Refining a nanobody against a RidA family protein from Streptomyces

The target is a RidA family protein from Streptomyces, possibly one domain of a longer chain. The binder is a nanobody, and residue numbers simply count along each chain.

Target sequence: MPSTLGRVRSVGRGFRAEVVSGHTRTLYCSGQTAMDAEGKPQHEGDMAAQLALSLDNLEAVLGEAGMSLANLVRLNVYTTDVDRLFPHYGVLAARLGAAGVAPATTMLGVARLAVPGQLVELEGTAVA

Starting nanobody sequence: EVQLVESGGGLVQAGGSLRLSCVASGITIRNRILAWYRQPPGNERDWVATITPDKLQYADSVKGRFTVSRDNAKNTLYLQMNSLEPEDTATYYCWDFFQLIWGQGTLVTVSS

Predicted starting complex, target first:
């Protein structure tokens, strides 16, 4: 049996941090955007739908590695418009909470994403 | 331990007002990104408002009726709700972006 995964939340100054131990595998995910199964961009102009599909795609990548959202320890959120994303971020937080995980997270505004029409991109790191 | 505790919910007639409080412990709320969400019965959690160090944002459905503020001395986030409508009936939650945590919620019921 691999060692029990240890997670220690919250380090000074009130920001979330996580020390992870006892894992034997680390998955580094490429950024996920709102693409369908054929790689076609979806939901142009719709931040909420793009966020939801990006998270679905991240979950699918985790599944291919035998993992789930519960294995996330780090999440980077890139968006073309932080203010547009905030109304919808709680839905992402709720899905992660239902999986029992709150990965250390950074959100950044960027000038644009590589694929035209994409408003949000999720980059995950997971362990098991 | 970091906690957020909402209070101030209750039964109110349409057109009335309530002020919700979210008391934080384990963090100071100064300069944080905090939000109010609400979950109507049988529905998903909807965004209500966000306060950042430099701006306030409101959902269109509450703009002009709800005001978010913080009192750093009391380590408390407030939601002042005026001109309440039956559609505002929900459990209201506060949320801290930096710790990624929710409060337990406070129920607001608006009767016609």
């Amino acid at each position: 049996m691999p060692s029990t995964l240890g997670r220690v939340r919250s380090v000074g100054r009130g920001f979330r941090a996580e020390v992870v131990s006892g894992h034997t595998r680390t998955l580094y995910c490429s950024g996920q955007t709102a693409m369908d199964a054929e790689g076609k961009p979806q939901h142009e102009g719709d931040m909420a739908a793009q966020l939801a599909l990006s998270l679905d795609n991240l979950e699918a990548v985790l599944g291919e590695a035998g993992m789930s959202l519960a294995n996330l320890v780090r999440l980077n959120v890139y968006t073309t418009d932080v203010d547009r994303l905030f109304p919808h971020y709680g839905v992402l937080a709720a899905r992660l909470g239902a999986a029992g995980v709150a990965p250390a997270t950074t959100m950044l505004g960027v000038a644009r994403l590589a694929v035209p029409g994409q408003l949000v991109e999720l980059e995950g790191t997971a362990v098991a | 331990e970091v906690q957020l505790v909402e209070s101030g919910g209750g039964l109110v007639q349409a057109g009335g007002s309530l002020r919700l409080s979210c008391v934080a412990s384990g963090i100071t709320i100064r300069n944080r990104i905090l939000a109010w969400y609400r979950q109507p019965p049988g529905n998903e959690r909807d965004w209500v408002a966000t306060i950042t160090p430099d701006k306030l944002q409101y959902a269109d459905s509450v703009k002009g009726r709800f005001t978010v503020s913080r009192d750093n001395a009391k380590n408390t986030l407030y939601l002042q709700m005026n001109s309440l409508e039956p559609e505002d009936t929900a459990t209201y939650y506060c949320w801290d972006f930096f710790q990624l945590i929710w409060g337990q919620g406070t129920l607001v019921t608006v009767s016609s």

In the starting model, the nanobody sat across a target helix running from Asp83 to Leu96 and a neighbouring loop around Gly14, Phe15 and Arg16. Its CDR2 covered the start of the helix: Thr52 lay against target Phe86, while Lys55 formed a salt bridge with Asp83. CDR3 reached further along, with Trp95 against Tyr89 and Ala93. From CDR1, Ile33 met Phe86 and Arg32 hydrogen-bonded to the backbone of Gly14. The structures are models, and every effect described below comes from a structure predictor's score for the interface, not from a measurement.

The first round made F97I+F98L in CDR3. Phe97 had rested against target Phe86, Tyr89 and Met107; its neighbour Phe98 had touched Phe15 and shared a backbone-to-backbone hydrogen bond with Arg16. The pair was predicted to strengthen binding, and both changes entered the working design. Ile97 kept Phe86 and Tyr89 but gave up Met107, which Leu98 now covered. Elsewhere, Gln99 lost its hydrogen bonds, while Arg32 gained contact with Phe15. Smaller hydrophobic side chains may simply have shared this greasy surface more comfortably, though the round cannot say which of the two mattered.

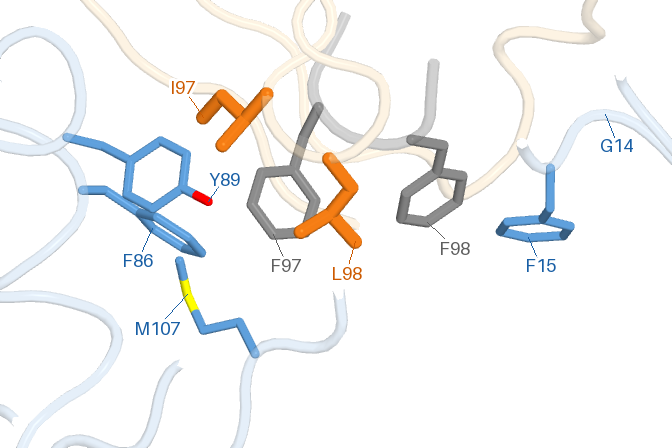
Close-up of F97I+F98L near target Phe15, Phe86, Tyr89 and Met107, with old side chains in gray, new ones in orange and the target's residues in blue. These views use one predicted model apiece and draw its polar contacts as dashes; only those that persist from model to model count as bonds in the text.

Next came I27L+T50I+I101Y, one change in each CDR. Ile27 had touched Gly14, Thr50 had rested against Phe86, and Ile101 had only grazed Arg16. Together they were predicted to bind better, and all three were carried forward. Ile50 now reached Pro87 as well as Phe86, and Tyr101 lay firmly against Arg16. Leu27 made only marginal contact with Arg13 and Gly14, but Gly26 beside it gained a backbone-to-backbone hydrogen bond with Gly14. The likeliest contributions are the added hydrophobic contact from Ile50 and the broad aromatic ring of Tyr101, but the changes were not separated here.

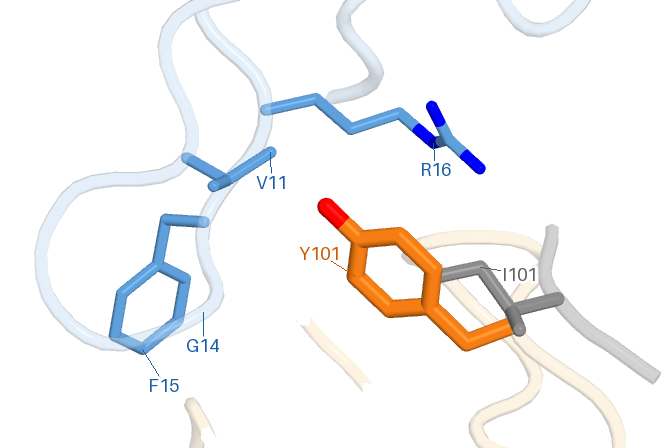
Close-up of I101Y, with target Val11, Gly14, Phe15 and Arg16 drawn.

L98S then tested the new leucine, which in the working design lay against target Tyr89 and Met107. The change was predicted to be severely damaging, and Leu98 stayed. The model gave no trustworthy placement for the variant, so its new contacts cannot be read. A small, polar serine would be expected to cover these hydrophobic neighbours poorly.

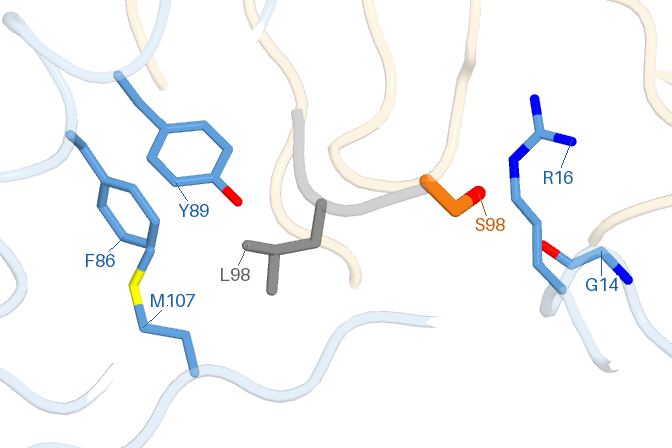
L98S laid onto the earlier design's pose, near target Phe86, Tyr89 and Met107.

The following round combined L27W+R32F+K55H. Leu27 made only slight contact with Arg13 and Gly14. Arg32 hydrogen-bonded to the backbone of both those residues and lay against Gly14 and Phe15, and Lys55 held its salt bridge with Asp83. The trio was predicted to weaken binding greatly and was dropped. Again the variant could not be placed reliably. Phenylalanine cannot make the side-chain hydrogen bonds that arginine made, which may be part of the loss, but the share of each change is unknown.

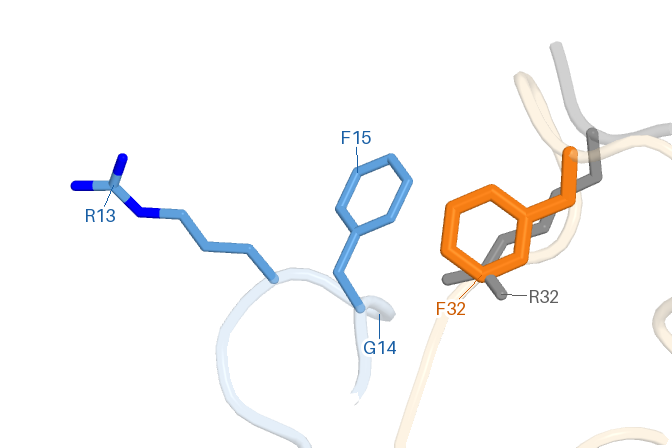
Close-up of R32F beside target Arg13, Gly14 and Phe15.

I97F put the original phenylalanine back at one position, leaving the rest of the working design alone. Ile97 was touching Tyr89. The reversal was predicted to bind far worse, so isoleucine stayed. Phe97 actually touched more of the target, meeting Phe86, Tyr89 and Met107. Yet Leu98 lost Met107, and both Arg32 and Gln99 lost Phe15. The bulkier ring probably displaced its neighbours, so that its own extra contact came at their expense.

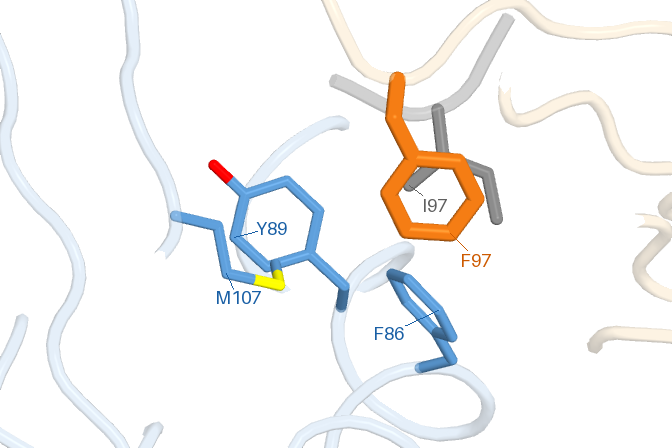
Close-up of I97F, with target Phe86, Tyr89 and Met107 drawn.

L27R+R32S+L100I changed two CDR1 residues and one in CDR3. Leu27 and Arg32 had the contacts already described; Leu100 rested against Ala93 and Ala102, and its backbone hydrogen-bonded to Arg16. This combination was predicted to be strongly damaging and went no further. Arg27 still made only marginal contact, and Ser32 had no lasting contact at all. Ile100 touched Ala93, Leu96 and Ala102, but the backbone hydrogen bond to Arg16 was gone. Serine is probably too short to replace arginine's reach, although this round does not isolate that effect.

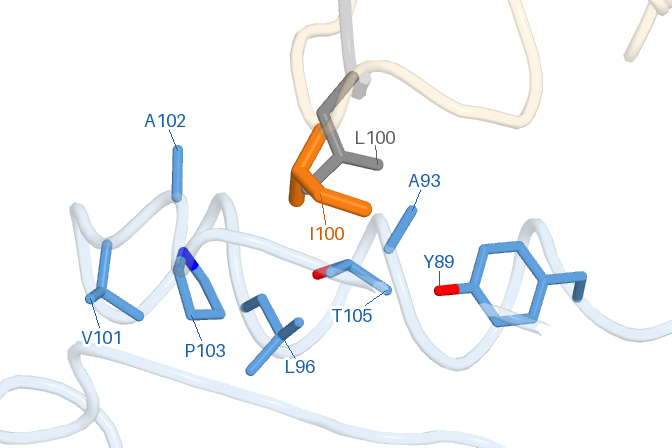
Close-up of L100I among target Tyr89, Ala93, Leu96 and Ala102.

Q99N+Y101H altered the tip of CDR3. Gln99 lay against Phe15 and hydrogen-bonded to Arg16 through both its backbone and its side chain, the latter reaching Arg16's backbone. Tyr101 lay against the Arg16 side of the loop. The pair was predicted to be tolerated, with essentially no change, and the working design kept Gln99 and Tyr101. Asn99 preserved the hydrogen bonds and added contact with Arg16, while His101 shifted to Gly14. The new side chains are also polar and of broadly similar character, which may be why little was gained or lost.

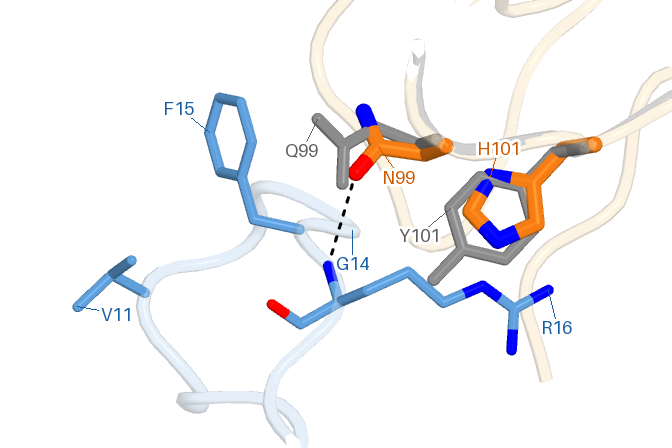
Close-up of Q99N+Y101H, with target Gly14, Phe15 and Arg16 drawn.

I50T+L100E+Y101I changed three residues: Ile50, against Phe86 and Pro87; Leu100, against Ala93 and Ala102; and Tyr101, against Arg16. Binding was predicted to be far weaker, and none was kept. No dependable pose was available to show what replaced the old contacts. A charged glutamate is an unlikely fit beside the two alanines, but the blame cannot be divided among the three.

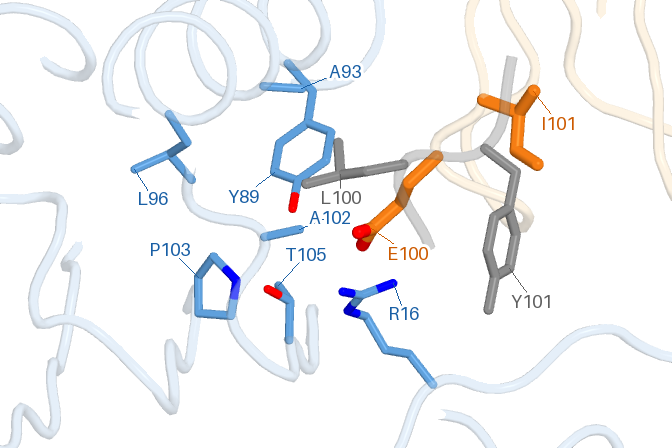
Close-up of L100E+Y101I near target Arg16, Ala93, Leu96 and Ala102.

L100I was next made alone, swapping one hydrophobic side chain for another of the same size. It was predicted to be highly damaging, and leucine remained. Ile100 kept Ala102 but lost Ala93 and the backbone hydrogen bond to Arg16; in CDR1, Gly26 and Arg32 lost hydrogen bonds too. Isoleucine branches closer to the backbone, so shape, rather than greasiness, may be what this position is sensitive to.

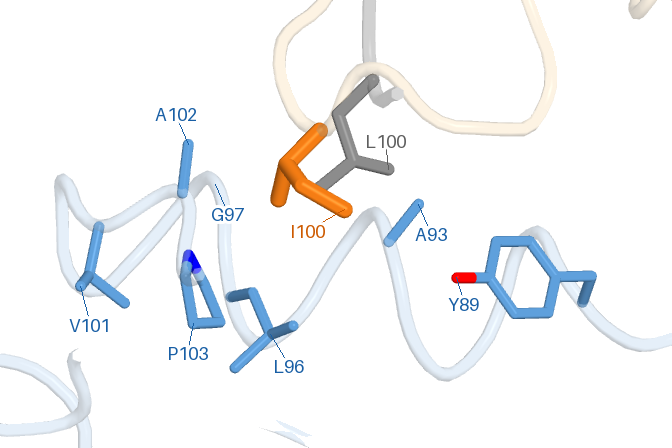
Close-up of L100I as a single change, with target Ala93, Leu96 and Ala102 drawn.

R32D reversed the charge at the CDR1 arginine that hydrogen-bonded to the backbone of Arg13 and Gly14. It was predicted to weaken binding greatly, so Arg32 was retained. Asp32 did form a salt bridge with Arg13, but the hydrogen bonds to the loop backbone and the contact with Phe15 disappeared. The shorter acid apparently could not make up for those losses, even with a favourable charge pairing.

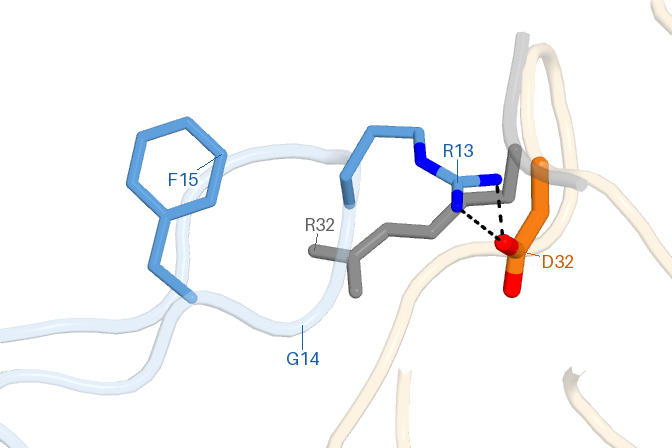
Close-up of R32D facing target Arg13, Gly14 and Phe15.

I50T returned CDR2 to its original threonine, in place of the isoleucine touching Phe86 and Pro87. On its own, this was predicted to bind far worse, and Ile50 stayed. Thr50 still met Phe86 but no longer Pro87, and Trp95 lost Gly90. The smaller, more polar side chain probably gave up useful hydrophobic contact.

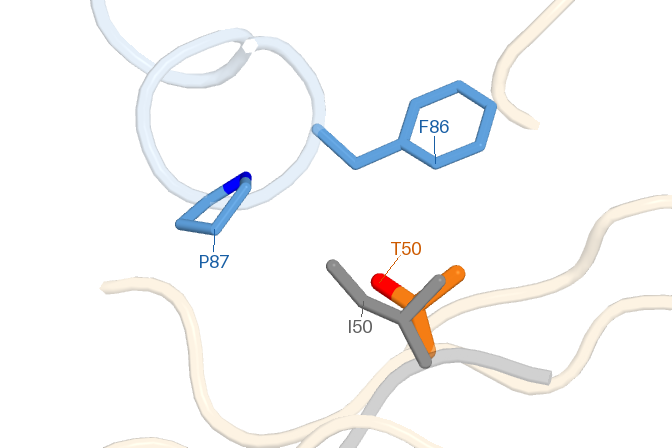
Close-up of I50T against target Phe86 and Pro87.

R32L+I50M paired a change at the CDR1 arginine with one at the CDR2 isoleucine. Both old residues still had the contacts described above. The pair was predicted to be severely damaging and was set aside. Leu32 touched Phe15 but made no hydrogen bonds, Met50 kept only Phe86, and Thr52 lost Phe86. Leucine's inability to hydrogen-bond through its side chain is a plausible contributor, with Met50 still to be separated from it.

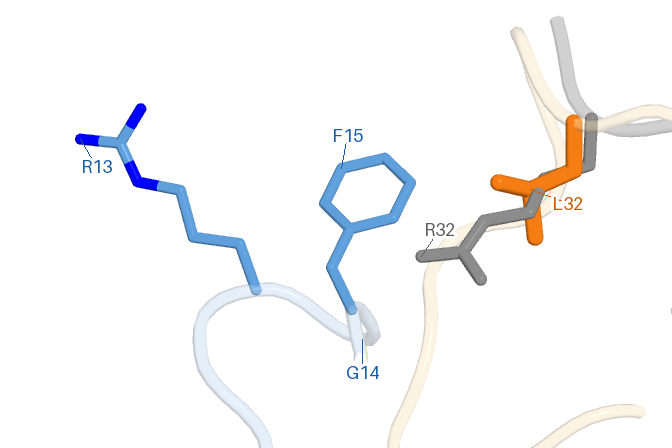
Close-up of R32L beside target Arg13, Gly14 and Phe15.

I33T+T52I+Y101R touched two residues resting against Phe86, Ile33 and Thr52, along with Tyr101 against Arg16. It was predicted to bind much worse, and the working design was unchanged. The variant's pose was too uncertain to interpret. Placing an arginine near target Arg16 risks repulsion between like charges, but nothing here singles out that change.

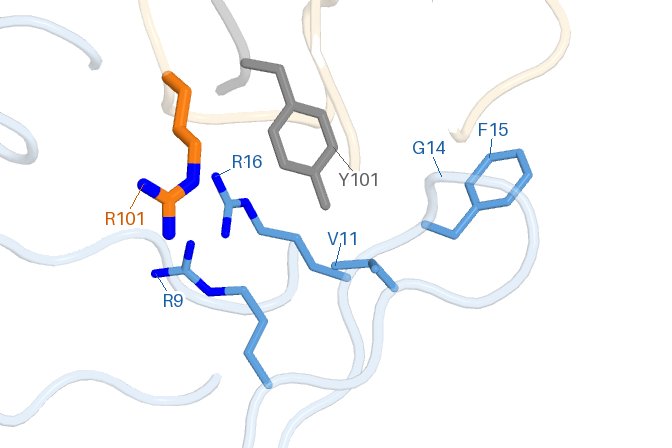
Y101R laid onto the earlier design's pose, near target Gly14, Phe15 and Arg16.

I50M was then made by itself, replacing the isoleucine against Phe86 and Pro87 with a longer, more flexible hydrophobic residue. The prediction was a large loss of binding, and isoleucine held its place. Met50 kept Phe86 but not Pro87. Thr52 also lost Phe86, while Arg32 and Gln57 each lost a hydrogen bond. Since threonine and methionine both missed Pro87, that contact may be part of what isoleucine provides.

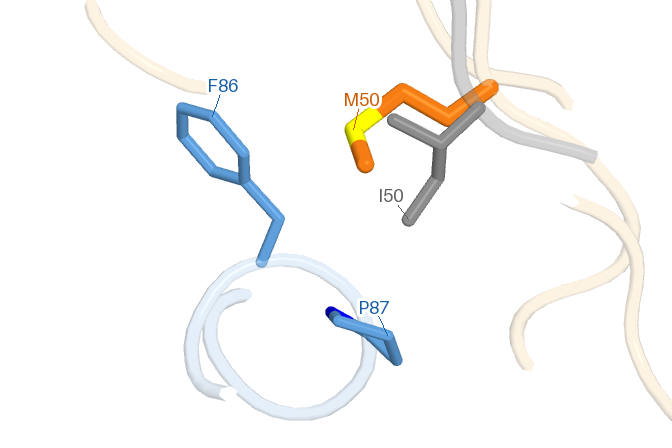
Close-up of I50M, with target Phe86 and Pro87 drawn.

Q99E replaced a neutral side chain with an acidic one of nearly the same size. Gln99 touched Phe15 and hydrogen-bonded to Arg16 through both backbone and side chain. The change was predicted to be advantageous, and Glu99 joined the working design. Its own listed contacts were the same as before, so they do not explain the gain. A negative charge near the positively charged Arg16 is a reasonable inference.

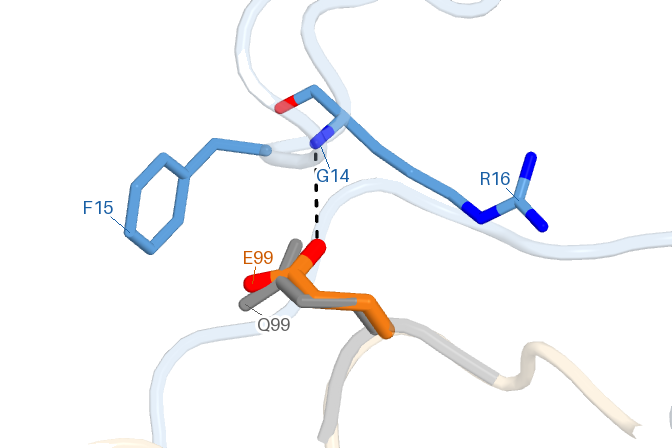
Close-up of Q99E near target Gly14, Phe15 and Arg16.

E99G+L100F removed the new acid's side chain and enlarged its neighbour. Glu99 had the contacts just described; Leu100 now lay against Ala93, Leu96 and Ala102, with its backbone hydrogen bond to Arg16. The pair was predicted to weaken binding plainly, though less drastically than many earlier changes, and was not kept. Gly99 retained only the backbone hydrogen bond, and Tyr101 lost Gly14. Phe100 added Tyr89 but lost its own backbone hydrogen bond. Loss of the acidic side chain may have contributed, but the two changes came together.

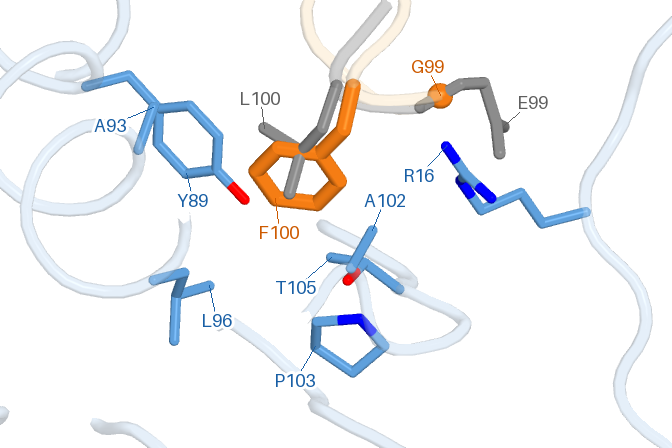
Close-up of E99G+L100F, with target Arg16, Tyr89, Ala93 and Leu96 drawn.

R32H+E99S changed both residues gripping the target loop: Arg32, hydrogen-bonded to the backbone of Arg13 and Gly14, and Glu99, bound to Arg16. It was predicted to be strongly damaging and was rejected. His32 kept the hydrogen bond to Arg13 but not Gly14. Ser99 kept only its backbone hydrogen bond, and Leu100 lost its own. Both replacements are shorter, which may have loosened the hold on the loop, though their effects cannot be separated.

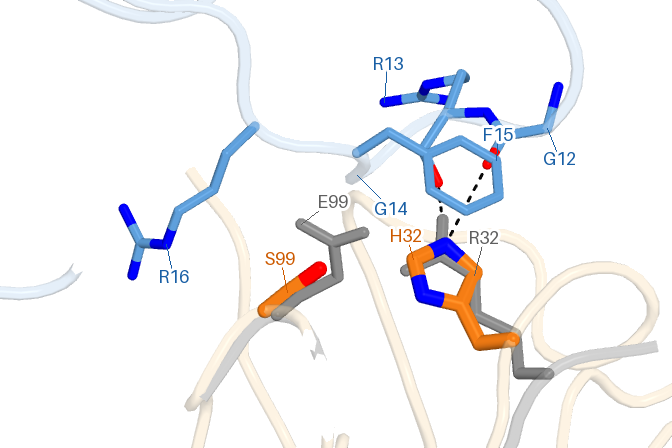
Close-up of R32H+E99S around target Arg13, Gly14, Phe15 and Arg16.

That was the last change tried. The best design was therefore the one reached with Q99E, carrying I27L, T50I, F97I, F98L, Q99E and I101Y relative to the start. It was predicted to bind far better than the starting nanobody, with a confidently modelled interface.

Final nanobody sequence: EVQLVESGGGLVQAGGSLRLSCVASGLTIRNRILAWYRQPPGNERDWVAIITPDKLQYADSVKGRFTVSRDNAKNTLYLQMNSLEPEDTATYYCWDILELYWGQGTLVTVSS

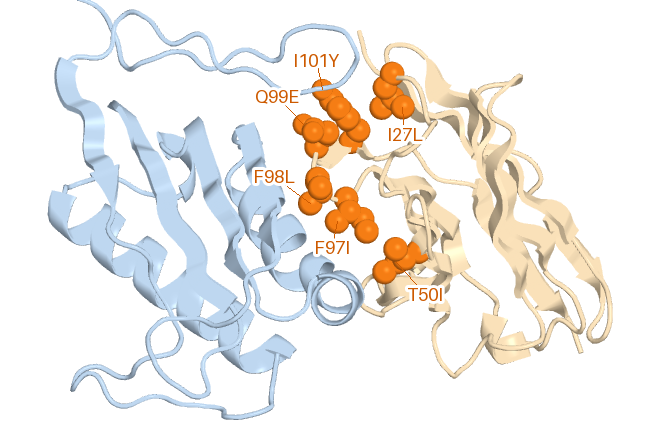
The whole final complex, with the target in pale blue, the binder in pale orange and the side chains that differ from the start as orange spheres.

Taken together, the predictions favor a binder that covers the hydrophobic face of the target's helix while gripping the loop beside it. Against Phe86 and Pro87, position 50 favors isoleucine: threonine and methionine each fell well short when tested alone. Position 97 favors isoleucine over the larger phenylalanine, and position 98 needs a hydrophobic residue such as leucine near Met107, not serine. Position 100 favors leucine beside Ala93, Leu96 and Ala102; even isoleucine was costly, while phenylalanine and glutamate failed only in combinations.

At the loop, position 32 favors a long arginine that can hydrogen-bond to the backbone of Arg13 and Gly14. Aspartate failed there alone, and phenylalanine, serine, leucine and histidine failed alongside other changes. Position 99 favors glutamate near Arg16, whereas glutamine served less well. Tyrosine suits position 101, but histidine was tolerated together with Q99N, so that preference is looser. Lys55 opposite Asp83, and Ile33 and Thr52 against Phe86, look worth keeping, though they were only ever changed in groups. The main things to avoid are polar replacements in the hydrophobic patch, bulk that pushes neighbours aside, and the assumption that a new salt bridge or a wider contact will repay the loss of a well-fitted residue.